# Replacements in an antibody Fv designed against HigA

The target was a HigA family addiction module antidote protein.

Target sequence: MPIYNPAHPGLVLKDALEGANMTVTQFAGHIGVSRVTLSRVVNCRAGVTPEMSIKISQAFGQPSGDLWFKMQNAYDFWQASHKKQKPVRPLKLKVAA

Starting Fv, numbered sequentially along each chain: VH: QVQLQESGPGLVKPSETLSLTCTVSGFSVSSADWHWVRQAPGKGLEWLGVIFKAGLTLYNTPFTSRLTISVDTSKNQFSLKLSSVTAADTAVYYCARADKGAFDHWGQGTLVTVSS VL: EIVLTQSPDFQSVTPKEKVTITCRASQSVEDYLHWYQQKPDQSPKLLIKHATTLESGIPSRFSGSGSGTDFTLTINSLEAEDAATYYCQQNYLGLVTFGQGTKLEIK

A model of the two together, with the target as the first chain:
Amino acid sequence: MPIYNPAHPGLVLKDALEGANMTVTQFAGHIGVSRVTLSRVVNCRAGVTPEMSIKISQAFGQPSGDLWFKMQNAYDFWQASHKKQKPVRPLKLKVAA
Amino acid sequence: QVQLQESGPGLVKPSETLSLTCTVSGFSVSSADWHWVRQAPGKGLEWLGVIFKAGLTLYNTPFTSRLTISVDTSKNQFSLKLSSVTAADTAVYYCARADKGAFDHWGQGTLVTVSS
Amino acid sequence: EIVLTQSPDFQSVTPKEKVTITCRASQSVEDYLHWYQQKPDQSPKLLIKHATTLESGIPSRFSGSGSGTDFTLTINSLEAEDAATYYCQQNYLGLVTFGQGTKLEIK
């Protein structure tokens, strides 16, 4: 697996909309979401929810509806894993065999 | 000047994978959207798919299960793989650059024949 | 899928005549429609982008009009070098289709 900072899925979507010569308003209307909701995703101020992932995947003809949600999870995990956090001590548990 | 050049085998056996490469010169492959278009002998143009700058791909519906478009930034190239080919896949294959959906640069085209 | 239907399929014309070729989309593509010229054994060449914008280096005798579903390519005062096949292409929502082509020959 390559070691790099995954792009926010909003940036990937923004690029595709630019390539398709579409505005955020046009795409939002096409997938049946508010312009404000989509704008927040495209500007990386909100994440891609499972519902949004399905809608975007349908618009692009992608066979899996979870691609955009998986991109969001990869982004979120990389961000979380590269923050300084207080370590959590393991629970002292005995697993019955 | 931006130039695109297709390369790959001109003959492919049925059921095998057709593989082509487009070499881009005078422009970075990372900076545009790249398309594959084909034309069967005596027929019209048929769009196959695109790879966008950020790496997202979008394929024409009949090809979604057989087509892969990818980019190799180290070689400034993008490529096409079409699996399970038949005689119906015989065509001239073009690579093209898009600017807001208009194809402003095309390769010269390469004929690929699918024959036993 | 958005289907583009061109008319006519074939036209034989005299030099210096005005030629019109139409492209009809099965649903609105707004102005995301482009025109190409393809001469025998050559790659397509972009003529008109976004319905009406002439591509740099293309002669001014070519023009495009229309929006939505009905589009026209016009060649004012046809020249012999314009003998070619012409295609319209749409890219609404990134999905691309081409018209079936119009072959233009010189009498």

All structures here were modeled, and every effect on binding is a prediction rather than a measurement.

Variant 1. Light L93S, in CDR-L3, was predicted to bind far better than the starting design. The leucine had rested against target M22, whereas serine only grazed target A20, N21, M22 and Q26. Nearby, light N91 gained a backbone hydrogen bond to target N21, so a polar residue may have let the two loops settle together more comfortably. This variant became the baseline.

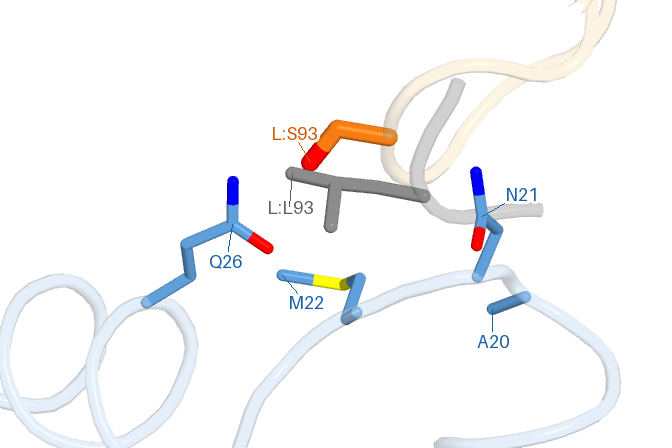
Light L93S beside target A20, N21, M22 and Q26 (blue), with the old side chain (gray) overlaid on the pose of the new one (orange). Only one of the repeated predictions is pictured each time, with dashes for its possible hydrogen bonds; some don't hold up in repeat predictions, and the text doesn't count them.

Variant 2. With heavy L58M, in CDR-H2, the Fv was predicted to bind far worse, and leucine stayed. Both side chains lay against target F60. Heavy F52 now reached that ring too, while light N91 lost its bond to target N21. Branched leucine may have seated the interface better than flexible methionine, although these small shifts hardly explained so large a loss.

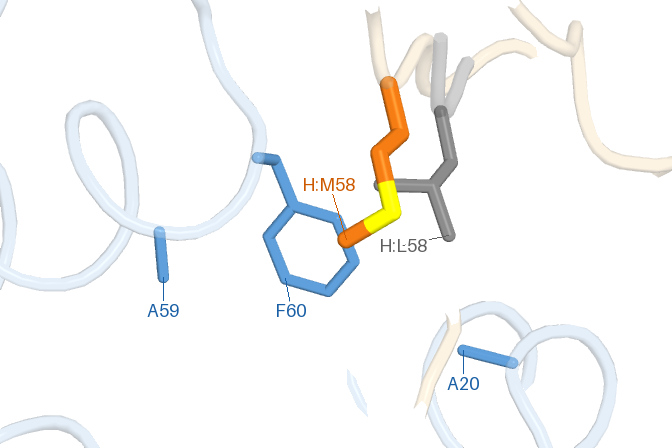
Heavy L58M with target A20, A59 and F60.

Variant 3. Heavy K53H, also in CDR-H2, gave a design predicted to bind far worse than the baseline. Lysine had made a salt bridge and a backbone hydrogen bond with D15, on a target helix. With histidine, the complex could not be modeled reliably. Being shorter and mostly uncharged, histidine was probably a poor partner for the aspartate.

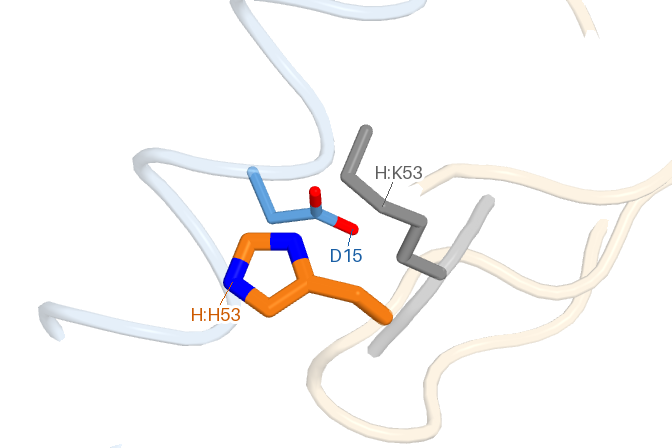
Heavy K53H next to target D15.

Variant 4. The heavy K53S variant was predicted to bind far worse. Serine can form hydrogen bonds, but it lacked the charge to replace lysine's salt bridge with target D15. No dependable binding arrangement emerged, leaving its actual contacts unknown, and the baseline kept lysine.

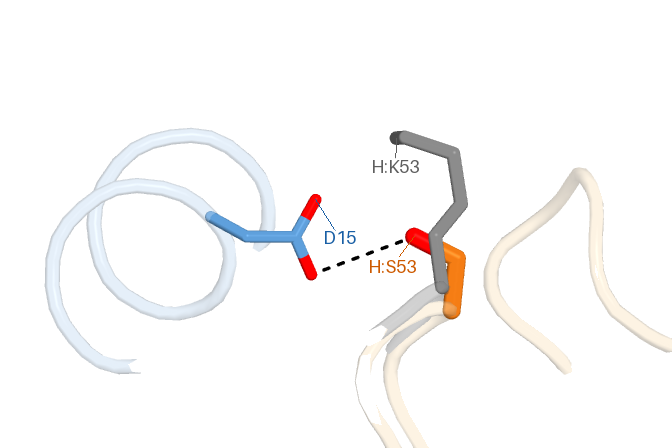
Heavy K53S and target D15.

Variant 5. In CDR-L3, light Y92K left the Fv predicted to bind far worse, and it was not kept. Tyrosine had formed a backbone hydrogen bond with target N21, while the lysine variant's placement was uncertain. A backbone bond alone did not explain a need for tyrosine, but the ring may have supported the loop's shape.

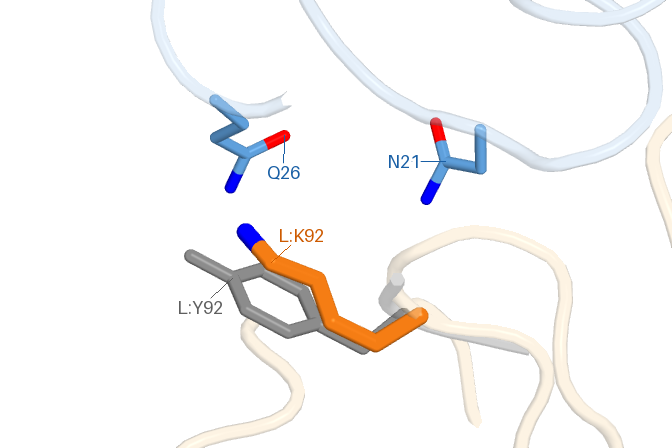
Light Y92K, superimposed on the baseline pose, near target N21 and Q26.

Variant 6. Heavy F52W enlarged an aromatic ring in CDR-H2, and the variant was predicted to bind far worse. Phenylalanine had covered target A16, G19 and A20, small residues that let a flat ring approach the helix closely. The tryptophan model was too uncertain to interpret, though the larger ring may have upset that fit. Phenylalanine remained.

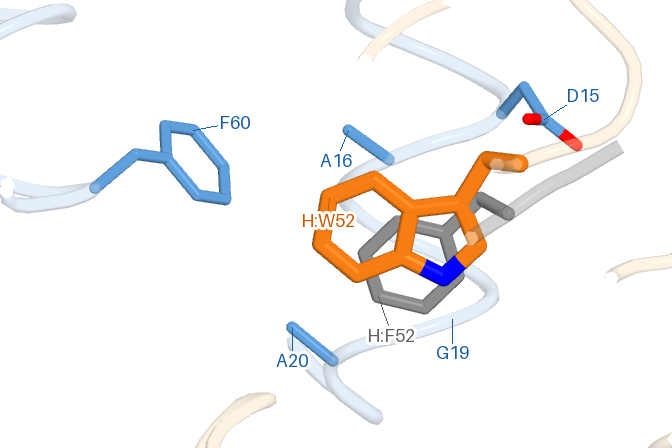
Heavy F52W among target D15, A16, G19, A20 and F60.

Variant 7. An Fv carrying heavy A54L, in CDR-H2, was predicted to bind better. Leucine preserved alanine's packing against target V12 and D15, along with the backbone hydrogen bond to D15, and extended to target L11. The longer side chain plausibly buried more of the helix's nonpolar surface. It joined light L93S in the baseline.

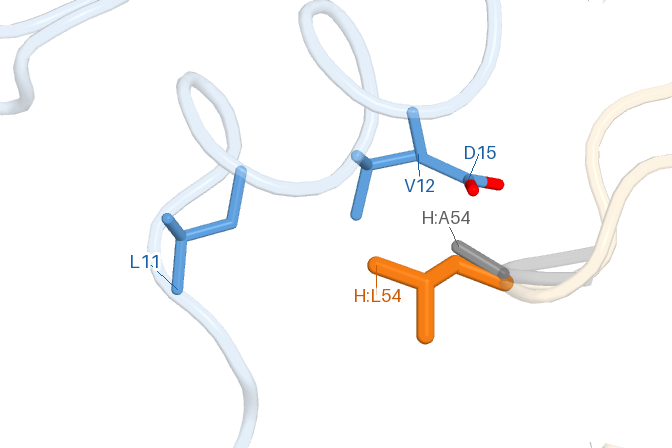
Heavy A54L alongside target L11, V12 and D15.

Variant 8. After light G94V, in CDR-L3, the design was predicted to bind worse than the new baseline. Glycine had shared a backbone-to-backbone hydrogen bond with target A20, which valine traded for packing against target A20 and F60. Heavy F52 also lost touch with target A20, heavy L56 with target A16, and light N91 with target N21. Glycine, which stayed, probably allowed a close approach that branched valine obstructed.

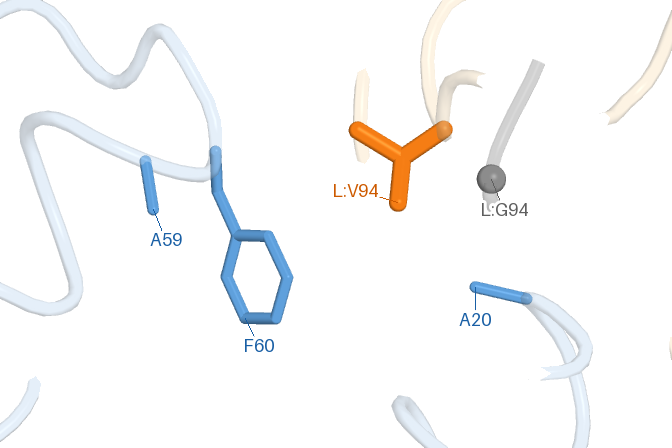
Light G94V with target A20, A59 and F60.

Variant 9. Heavy T57I, in CDR-H2, was predicted to bind far worse and was set aside. Threonine had only brushed target F60, and isoleucine made no consistent contact with the target. The bond between light N91 and target N21 also disappeared. Direct contacts did not account for the size of the effect; perhaps threonine's hydroxyl helped organize its own loop.

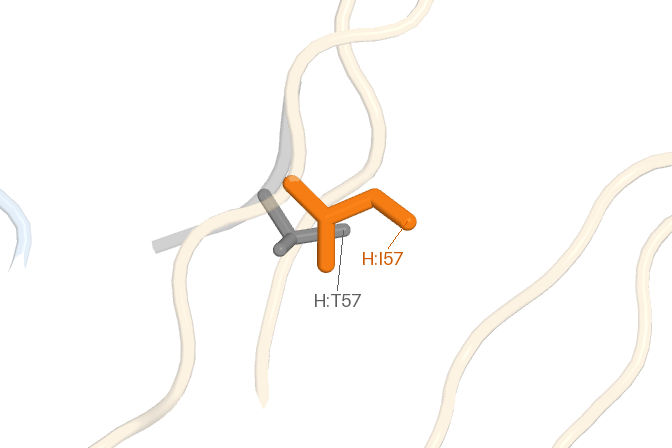
Heavy T57I, with no target residue near enough to draw.

Variant 10. With light S93H, the Fv was predicted to bind about as well as the baseline, so serine was retained. Where serine had skimmed target A20, N21 and M22, histidine packed against target M22 and Q26, hydrogen-bonded to Q26, and linked its backbone to that of target A20. Target N21 gained a hydrogen bond from light Y32 but lost the one from light N91. These changes may have canceled out. Since both serine and histidine fared well, leucine's drawback seemed to be its nonpolar character more than its size.

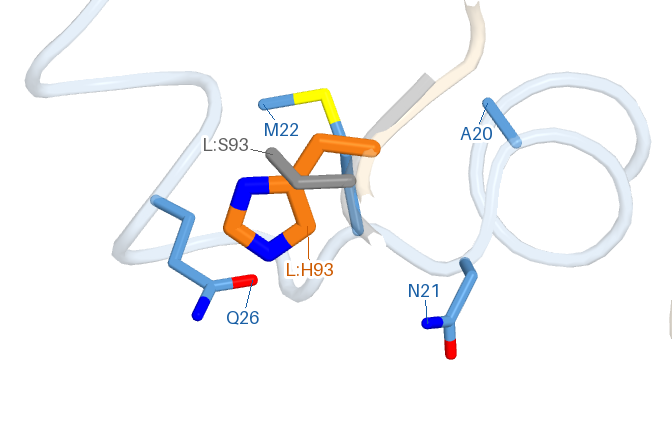
Light S93H beside target A20, N21, M22 and Q26.

Variant 11. The replacement heavy F52V produced a variant predicted to bind far worse. It removed the ring that had lain across target A16, G19 and A20, and no trustworthy model of the complex resulted. Valine was probably too short to cover that stretch of helix, and the baseline was unchanged.

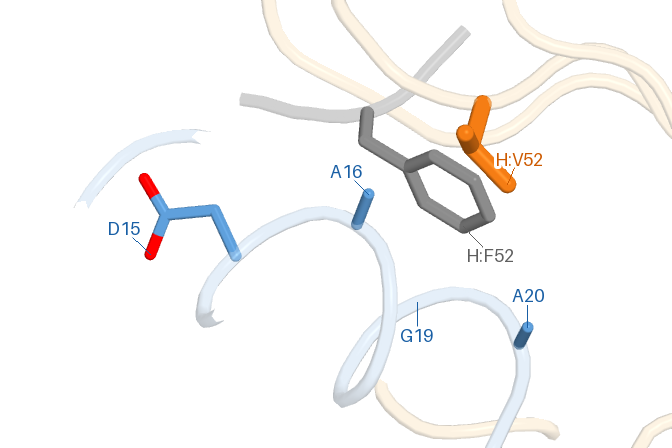
Heavy F52V facing target D15, A16, G19 and A20.

Variant 12. Heavy F52W, this time on the baseline containing heavy L54, was predicted to bind worse. Here its contacts could be read: tryptophan kept phenylalanine's packing against target A16, G19 and A20 and added target F60. Light Y32 gained a hydrogen bond to target N21 as light N91 lost its own. The extra bulk may have nudged the interface out of its preferred fit, and phenylalanine again stayed.

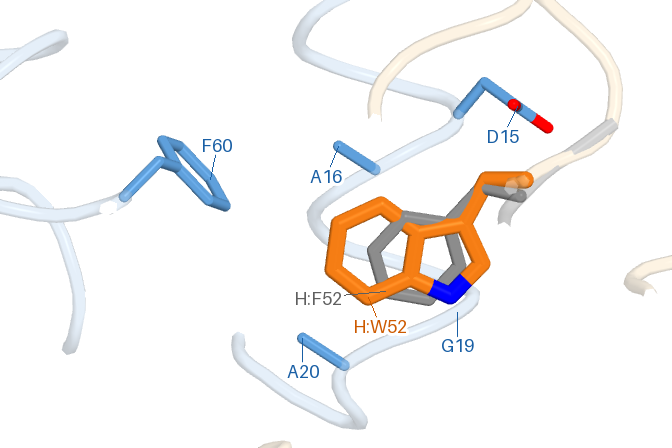
Heavy F52W with target D15, A16, G19, A20 and F60.

Variant 13. Trimming a side chain through heavy K53A gave an Fv predicted to bind worse. Alanine preserved the backbone hydrogen bond to target D15 but gave up the salt bridge, suggesting that the charge pair mattered in its own right. The penalty was milder than with histidine or serine, although those had been made on an earlier baseline. Lysine was kept.

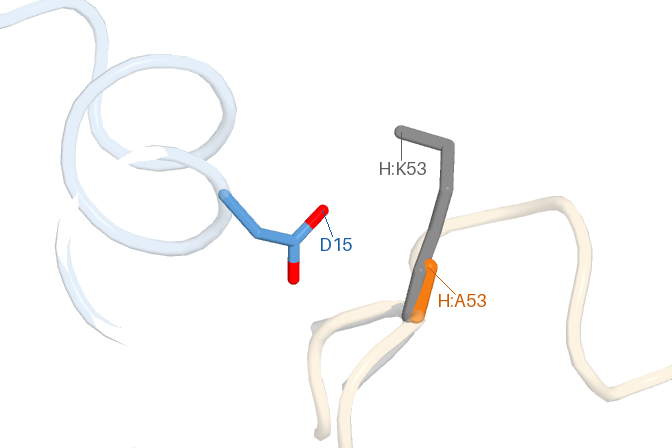
Heavy K53A near target D15.

Variant 14. Heavy L58D was predicted to bind far worse and was dropped. Leucine had offered a nonpolar surface to target F60, and the aspartate variant could not be positioned with confidence. Burying a carboxylate against that ring would likely cost it its surrounding water with little in return.

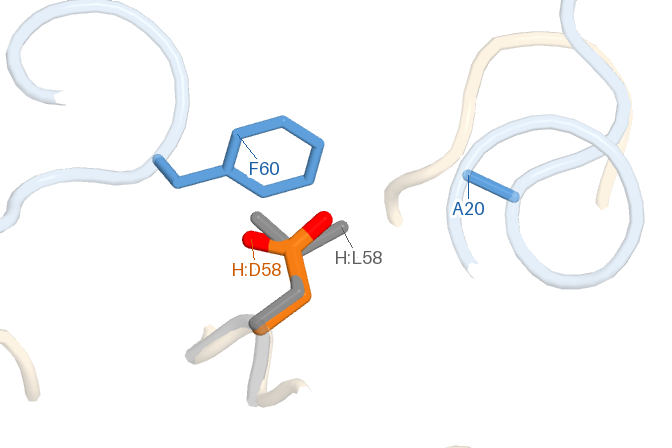
Heavy L58D, superimposed on the baseline pose, with target A20 and F60.

Variant 15. With heavy L56N, in CDR-H2, the design was predicted to bind far worse, leaving the baseline as it was. Leucine had nestled among target A16, F60 and W68, a hydrophobic patch formed by helical residues. The asparagine model gave no reliable contacts, but a polar amide probably suited this patch poorly despite its similar size.

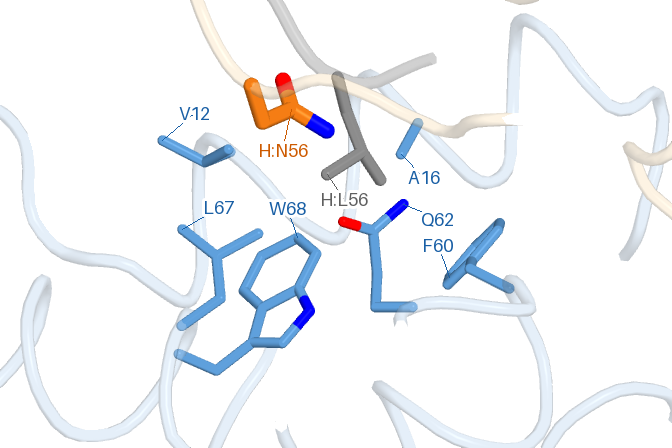
Heavy L56N among target V12, A16, F60, Q62, L67 and W68.

Variant 16. With heavy L56I, the Fv was predicted to bind better. Isoleucine maintained leucine's contacts with target A16, F60 and W68 and added target V12, although heavy L54 no longer packed against target L11. Because the two side chains are isomers, the gain probably came from shape, with branching nearer the backbone fitting the patch more snugly. The replacement was carried forward.

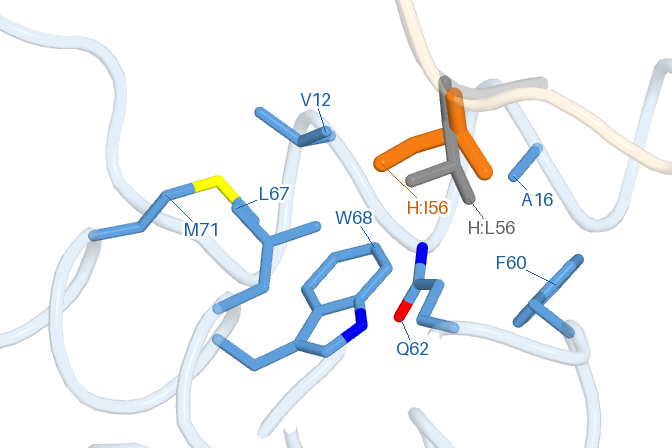
Heavy L56I among target V12, A16, F60, Q62, L67, W68 and M71.

The best design of the series combined light L93S with heavy A54L and L56I, and it was predicted to bind far better than the starting Fv.

Final sequence: VH: QVQLQESGPGLVKPSETLSLTCTVSGFSVSSADWHWVRQAPGKGLEWLGVIFKLGITLYNTPFTSRLTISVDTSKNQFSLKLSSVTAADTAVYYCARADKGAFDHWGQGTLVTVSS VL: EIVLTQSPDFQSVTPKEKVTITCRASQSVEDYLHWYQQKPDQSPKLLIKHATTLESGIPSRFSGSGSGTDFTLTINSLEAEDAATYYCQQNYSGLVTFGQGTKLEIK

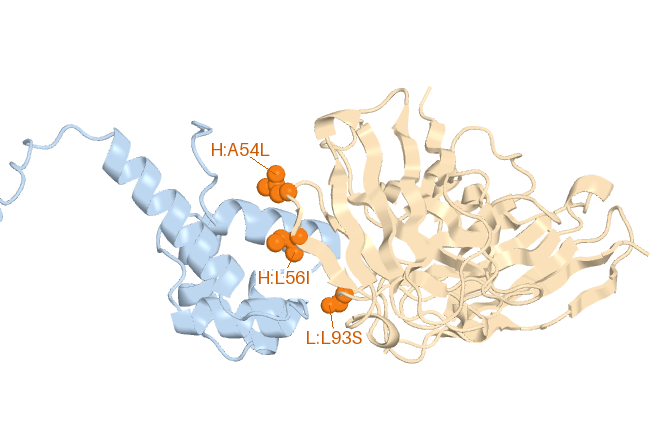
The final complex, with the target in pale blue, the Fv in pale orange and the side chains that differ from the start as orange spheres.

Against this target, the predictions favored a largely hydrophobic CDR-H2 with a well-placed positive charge. Heavy F52 laid its ring over target A16, G19 and A20, and heavy K53 paired with target D15. Branched nonpolar residues completed the surface: heavy L54 against target V12 and D15, heavy I56 among target V12, A16, F60 and W68, and heavy L58 against target F60. In CDR-L3, they favored backbone hydrogen bonds from light N91, Y92 and G94 to target A20 and N21, with tyrosine at light 92, a polar residue at light 93 and glycine at light 94.

The predictions argued against enlarging or removing the ring at heavy 52, losing the charge at heavy 53, putting polar groups at heavy 56 or 58, or using methionine at heavy 58. They also favored keeping heavy T57 despite its slight contact. Extra contacts alone were a poor guide, since several variants gained them without being predicted to bind better.